The target is an anti-sigma factor antagonist from Actinoplanes, possibly a single domain of it.

Target sequence: MRIDTHLVNDGVIRLAVSGELDLGTADLLTDAVGEVLTTARPAEVIIDLAGLSLCDSTGVDALLRARADAAAQAVQLTVINPRGIVRRVLDLTGTLDRLTGVPALL

Starting nanobody, numbered sequentially rather than by an antibody scheme: QVQLQESGGGLVQAGGSLRLSCVASGRTEGIAFTVWFRQAPGKERKFVAAIFGRGLIYAESVKGRFTISRDNAKNTVHLQMNSLKPEDTAVYYCHSEEDDFDYDYWGKGTQVTVSS

A model of the two together, with the target as the first chain:
Amino acid sequence: MRIDTHLVNDGVIRLAVSGELDLGTADLLTDAVGEVLTTARPAEVIIDLAGLSLCDSTGVDALLRARADAAAQAVQLTVINPRGIVRRVLDLTGTLDRLTGVPALL
Amino acid sequence: QVQLQESGGGLVQAGGSLRLSCVASGRTEGIAFTVWFRQAPGKERKFVAAIFGRGLIYAESVKGRFTISRDNAKNTVHLQMNSLKPEDTAVYYCHSEEDDFDYDYWGKGTQVTVSS
């Protein structure tokens, strides 16, 4: 799994994730988010899943943990571009709305 | 076209085990996702577990108790259910989806009843 860090603007960091998010790679995600939170101190983190081909239960837990870690620092974390199997996994586990920021519609 | 047939349901006491099977037949090569759902009387159908490639997903309520697996030689997906609780009582449905999610298939269901 590869994570590419992009400065978008005005305190917004985008982490472009590619490959597979599972037991073997989950810590790579949470560690990368932790690094960004401590070094860049952004107002918002975006996790871009467009390049992600697999996400299992461990991967879902890692995304939820990353969101919780950001929230503990008062940082908004949103997930964008879940596709195919990855999107279906988030839908089946009931996490799609929470992670993609759909709650802003409330 | 794909046909799904569930088996292995039955009556079991709490703490017991059952093994469900879902046998797929027909043009199965396009199937990307196989999912177990369950539906208790008067309740909405709920996700239980799914398998796709080597990925495994479980509902929180069954983690550590249920195991989903696949036997590709027999086009069969299994759900091993251990430490069963009365709350697990439901009709269990096998569901399969194609790669592009244009088509999905449902089995007829198998009843699981867990008594105290």
């Amino acid at each position: 799994m590869r994570i590419d860090t992009h400065l978008v603007n005005d305190g917004v960091i985008r982490l472009a994730v590619s490959g597979e998010l599972d037991l073997g790679t989950a810590d790579l995600l949470t560690d990368a988010v932790g690094e960004v939170l401590t070094t860049a101190r952004p107002a918002e983190v975006i996790i871009d899943l467009a390049g992600l081909s697999l996400c299992d239960s461990t991967g879902v837990d890692a995304l939820l943990r990353a969101r919780a870690d950001a929230a503990a620092q008062a940082v908004q974390l949103t997930v964008i571009n879940p596709r195919g199997i990855v999107r279906r996994v988030l839908d089946l586990t009931g996490t799609l709305d929470r992670l993609t920021g759909v709650p802003a519609l409330l | 076209q794909v046909q799904l047939q569930e088996s292995g349901g039955g009556l079991v006491q709490a703490g017991g085990s059952l093994r469900l099977s879902c046998v797929a037949s027909g043009r199965t090569e396009g199937i990307a996702f196989t999912v177990w759902f369950r539906q208790a009387p008067g309740k909405e159908r709920k996700f239980v577990a799914a398998i796709f490639g080597r990925g495994l997903i479980y509902a929180e309520s069954v983690k550590g108790r249920f195991t989903i697996s696949r036997d590709n030689a027999k086009n069969t997906v299994h759900l091993q259910m251990n430490s069963l609780k009365p709350e697990d009582t439901a009709v269990y449905y096998c569901h399969s989806e194609e790669d592009d999610f244009d088509y999905d298939y449902w089995g007829k269901g198998t009843q699981v009843t867990v008594s105290s």

Every structure and binding outcome here is computed, not measured.

On the matter of A50L, predicted binding suffers. The binder's A50, in CDR2, only grazes the target's L92, and with leucine there the complex cannot be modelled reliably. The larger side chain may lack room, though no contacts are available to confirm this. The starting sequence remains the best design so far.

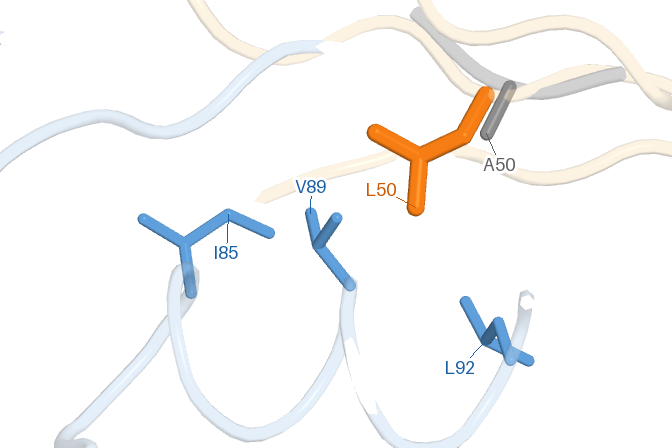
A50L near the target's I85, V89 and L92, with the old side chain gray, the new one orange and target residues blue. These views use one predicted model apiece and draw its polar contacts as dashes; the text counts only contacts that most of the models share.

Owing to F33Y/F52G, the predicted complex weakens sharply. The binder's F33, in CDR1, lies against the target's I85, R88 and L92, while F52, in CDR2, covers the target's L54, I85 and V89. No dependable arrangement emerges after the swaps. Glycine removes a whole ring from this largely hydrophobic patch, a plausible cost, but tyrosine may share the blame.

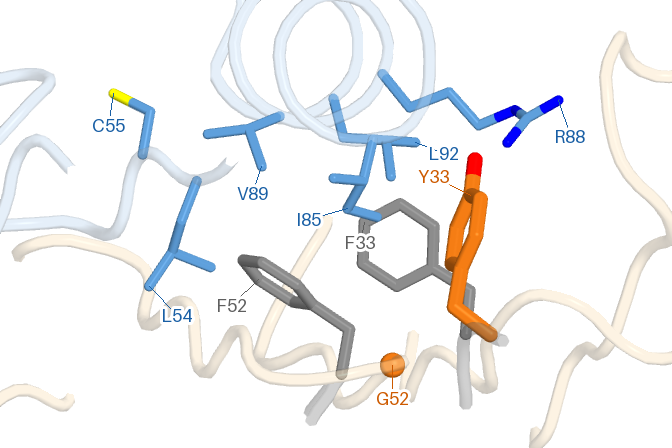
F33Y/F52G with the target's L54, C55, I85, R88, V89 and L92.

Against the target, F33W/Y58L makes for a worse binder in the prediction. Tryptophan enlarges the ring facing the target's I85, R88 and L92, and leucine replaces a CDR2 residue that hydrogen-bonds to the target's S57 through backbone. The new placement is too uncertain to show which swap matters.

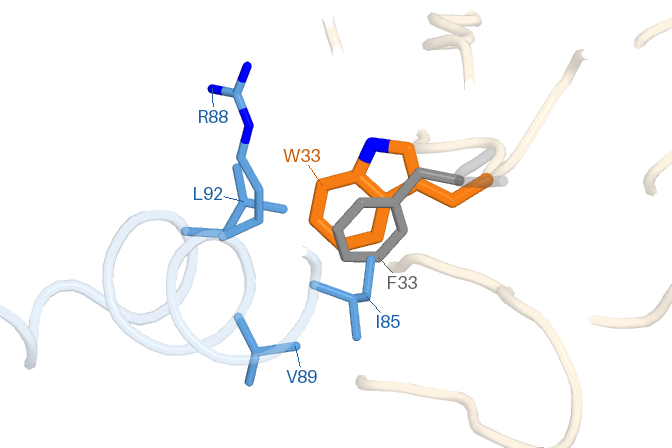
F33W with the target's I85, R88, V89 and L92.

Applied to the best design so far, V35W/E97W is predicted to disfavor binding strongly. The binder's V35, in CDR1, touches the target's L92, and E97, in CDR3, forms a salt bridge with the target's R88. The candidate finds no convincing fit. Tryptophan cannot supply that negative charge, and two bulky rings may also crowd the interface.

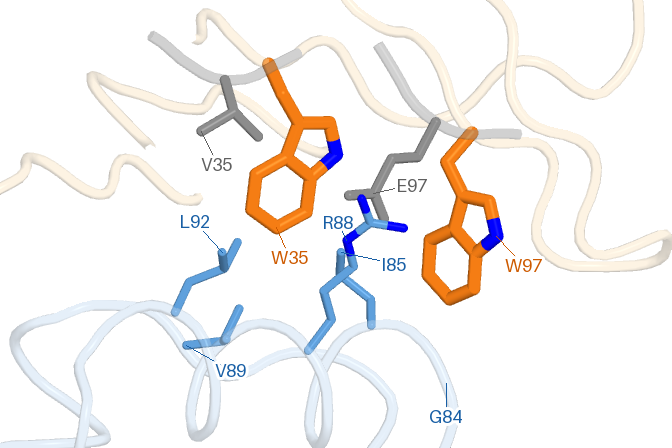
V35W/E97W with the target's G84, I85, R88, V89 and L92.

F33M/I57E in the binder: likely a poorer binder than the best design so far. Methionine replaces the CDR1 ring, and glutamate replaces a CDR2 isoleucine resting on the target's V89. Burying a charge beside valine would be costly, but this remains an inference because the modelled docking is unreliable.

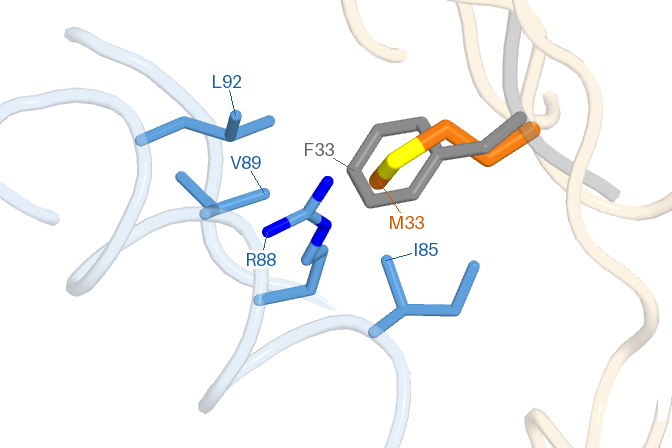
F33M with the target's I85, R88, V89 and L92.

On the matter of R54V, computed binding suffers. The binder's R54, in CDR2, forms salt bridges with the target's E20 and D22, and valine can make neither. The complex no longer settles into a trustworthy model. This single swap suggests that the acidic pair wants a positive partner.

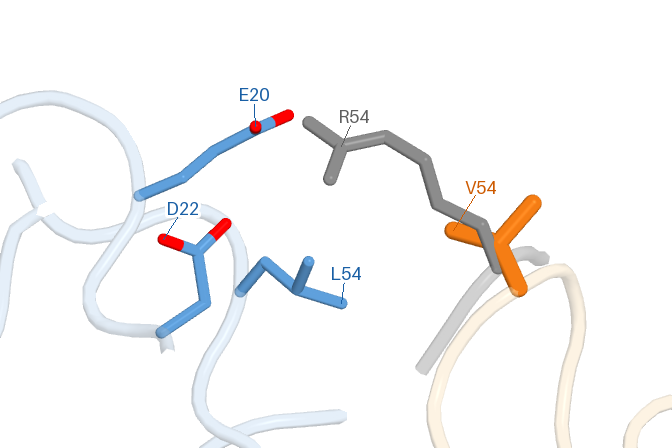
R54V with the target's E20, D22 and L54.

Owing to F33L/L56I, the predicted complex strengthens. The binder's L33 keeps the contacts with the target's I85 and R88 but gives up L92. In CDR2, I56 preserves the backbone-to-backbone hydrogen bond with the target's S57, and neighboring I57 gains contact with the target's T93. A smaller residue at 33 may let the surfaces settle together, although neither swap is isolated. Both carry forward.

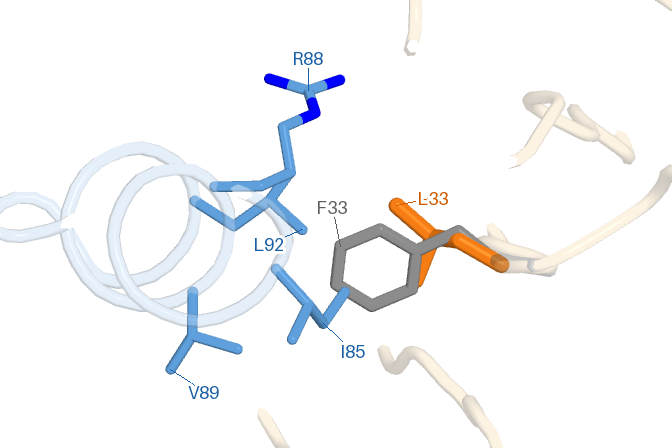
F33L with the target's I85, R88, V89 and L92.

Against the target, L33Y/F52L makes for a much worse binder in the prediction. Y33 touches only the target's I85, losing R88, and L52 shifts from the target's I85 and V89 to R88, V89 and L92. The binder's R54 picks up the target's L54, but I57 loses the target's S57 and T93, and F101 loses I85. Such scattered changes suggest a less favorable seating of the whole binder.

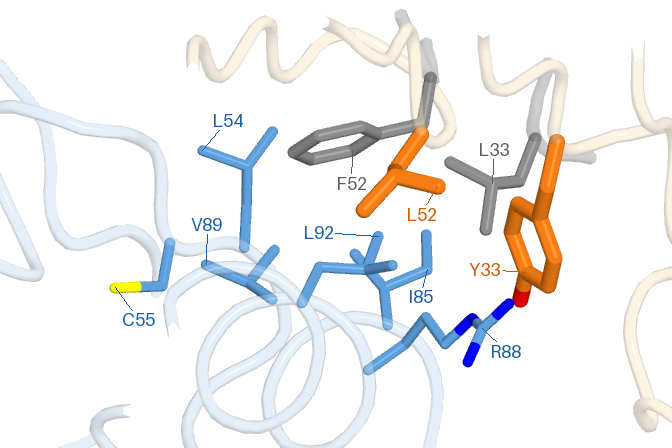
L33Y/F52L with the target's L54, C55, I85, R88, V89 and L92.

Applied to the best design so far, F52Y/G55A is predicted to favor binding. Y52 keeps the target's I85 while letting go of V89. In CDR2, G55 only brushed the target's L54 and D56, whereas alanine's methyl sits against both, perhaps filling a small gap. Framework F47 gains the target's T93, while L33 loosens from the target's R88 and I57 from the target's S57 and L92. The swaps share the credit and are both kept.

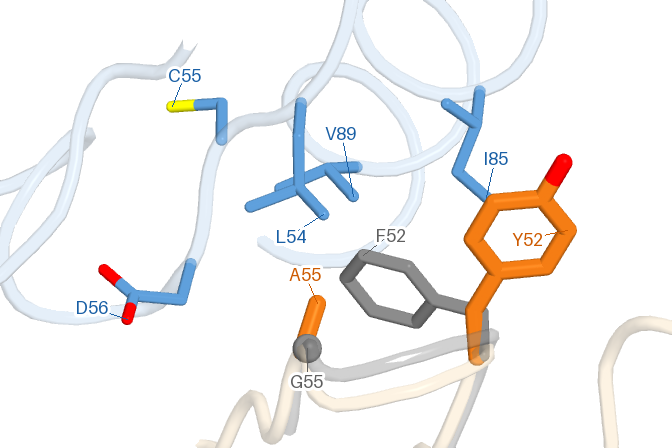
F52Y/G55A with the target's L54, C55, D56, I85 and V89.

I56L in the binder: likely a better binder than the best design so far. This restores the original leucine, which is retained. Either residue makes the same backbone hydrogen bond with the target's S57, so contacts do not explain the gain. It does hint that F33L was the useful half of F33L/L56I, though the surroundings have since changed.

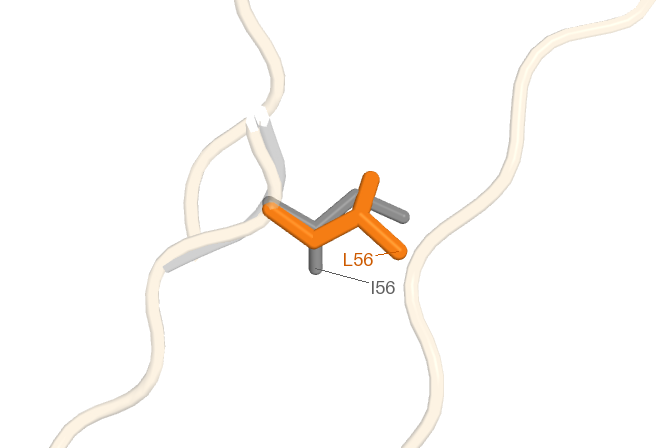
I56L, with no target residue close enough to be drawn.

On the matter of Y52Q/F101Y, predicted binding suffers badly. Q52 still touches the target's I85. In CDR3, Y101 keeps phenylalanine's contacts with the target's G84 and I85 and adds hydrogen bonding to their backbone. The binder's E97 comes to rest against the target's R88, while F47 loses T93. Both swaps increase polarity around I85, which may cost more than the new bonds repay.

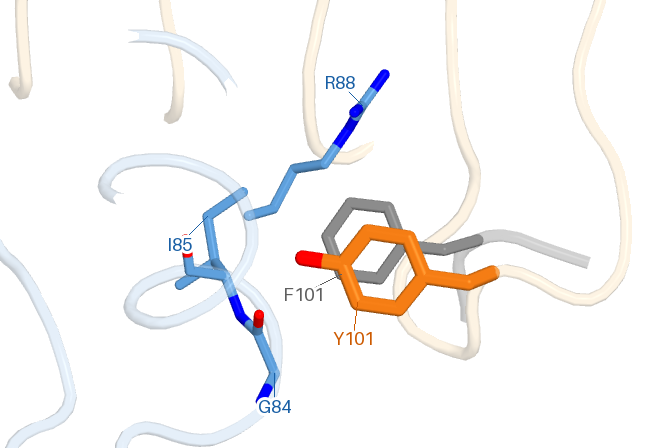
F101Y with the target's G84, I85 and R88.

Owing to L33M/A55S, the modelled complex weakens greatly. M33 adds the target's L92 to leucine's contacts with I85 and R88. S55 stays against the target's L54 and trades contact with D56 for a hydrogen bond to the backbone of C55. The contacts do not readily explain so large a loss, a reminder that extra interactions need not improve a design.

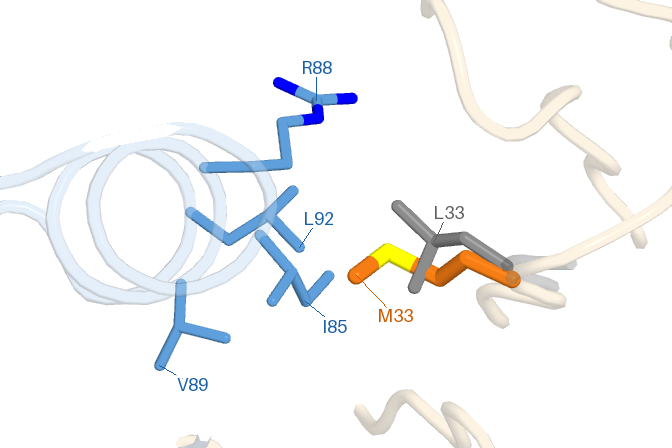
L33M with the target's I85, R88, V89 and L92.

Against the target, R54F makes for a worse binder in the prediction. Arginine bridges to the target's E20 and D22 and leans on its L54, while phenylalanine holds no lasting contact. As with valine, a hydrophobic side chain seems a poor substitute for the charge.

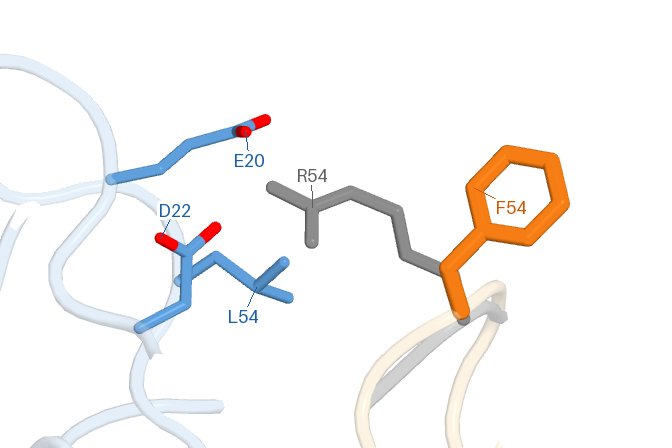
R54F with the target's E20, D22 and L54.

Applied to the best design so far, Y52R/F101R is predicted to disfavor binding. R52 still touches the target's I85, but R101 leaves the target's G84 and I85 and lies against R88. Repulsion between these like charges is a plausible cause, as is the loss of both aromatic rings around I85.

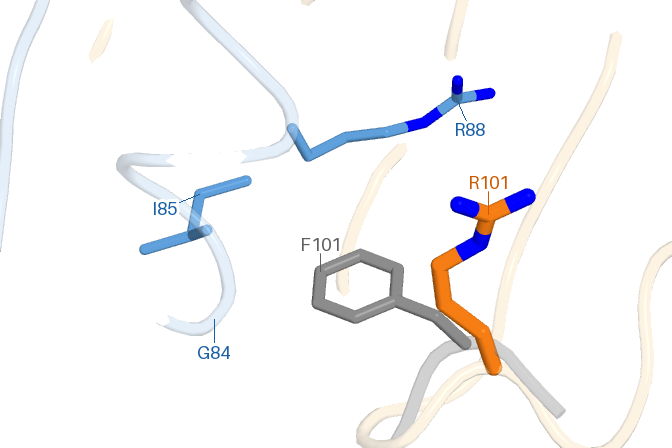
F101R with the target's G84, I85 and R88.

R54N/A55Y in the binder: likely a far poorer binder than the best design so far. N54 loses arginine's salt bridges and makes no stable contact. Y55 keeps the target's L54 and D56 and reaches D22, both touching it and hydrogen-bonding to it. That neutral bond apparently cannot replace the charge pairing, and the larger ring may carry its own cost.

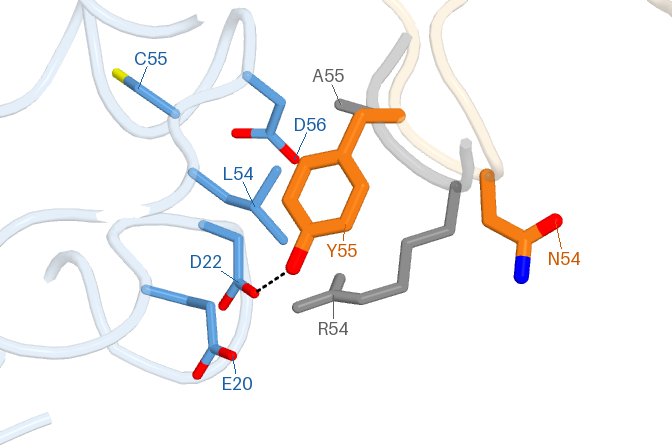
R54N/A55Y with the target's E20, D22, L54, C55 and D56.

On the matter of L33F/R54G, computed binding suffers severely. F33 regains the target's L92 alongside I85 and R88, but G54 has no persistent contact, leaving the target's E20 and D22 without their arginine. The lost charge fits the other results at binder position 54, and undoing F33L may add to the drop.

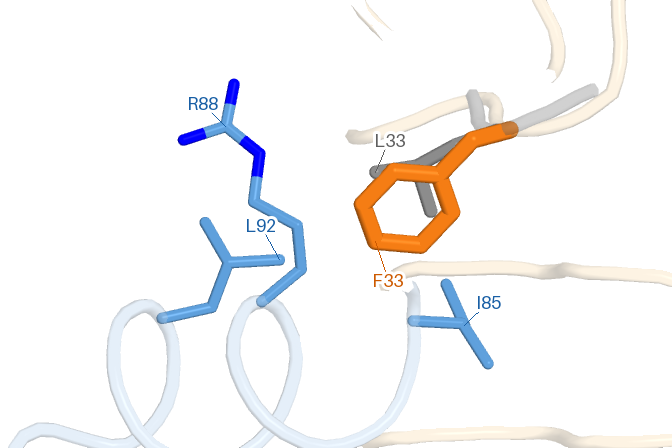
L33F with the target's I85, R88 and L92.

Owing to G53R/Y103T, the predicted complex strengthens. In CDR2, G53 had no regular contact, and arginine now forms a salt bridge with the target's E20. CDR3 position 103 makes no sustained contact as either tyrosine or threonine. The new bridge is the more evident explanation, though an indirect effect of Y103T cannot be excluded. Both swaps are kept.

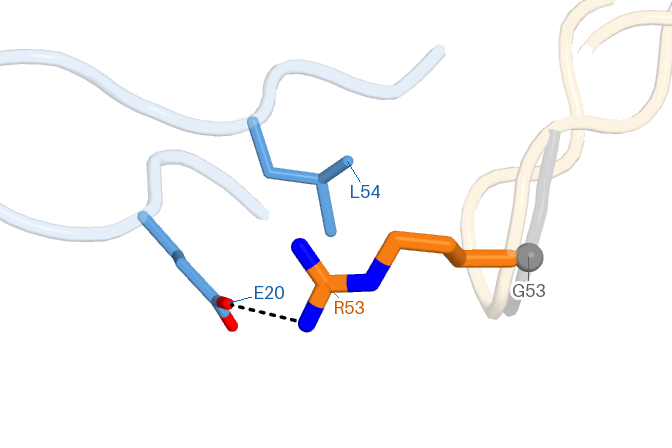
G53R with the target's E20 and L54.

This candidate is the best overall. It carries F33L/F52Y/G53R/G55A/Y103T, has a confidently modelled interface and is predicted to bind far better than the start.

Final sequence: QVQLQESGGGLVQAGGSLRLSCVASGRTEGIALTVWFRQAPGKERKFVAAIYRRALIYAESVKGRFTISRDNAKNTVHLQMNSLKPEDTAVYYCHSEEDDFDTDYWGKGTQVTVSS

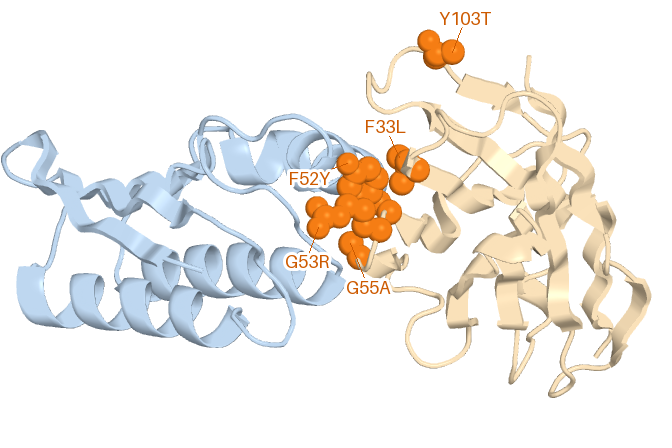
The whole final complex, with the target pale blue, the binder pale orange and side chains that differ from the start shown as orange spheres.

The predictions favor hydrophobic cover over the target's I85, V89, L92 and T93. On the binder, that means leucine at 33, aromatic rings at 52 and 101 around I85, and V35, F37, F47 and I57 over the rest. Small residues suit binder positions 50 and 55, and leucine is preferred at 56, where it joins Y58 in backbone hydrogen bonding to the target's S57.

They also favor complementary charges: the binder's E97 against the target's R88, framework K63 against the target's D61, and CDR2 arginine near the target's E20 and D22. Every replacement of the binder's R54 fares worse, although in the final model it is R53 that bridges to E20, and R54 makes no steady contact. The binder's E60 remains close to the like-charged D61 of the target, an untested feature.

The predictions argue against stripping positive charge from CDR2 or enlarging position 50. With less certainty, because those swaps come in pairs, they also discourage tryptophan at 33, 35 or 97, a charge at 57, a positive residue facing the target's R88, and giving up hydrophobic cover on I85 for extra hydrogen bonds.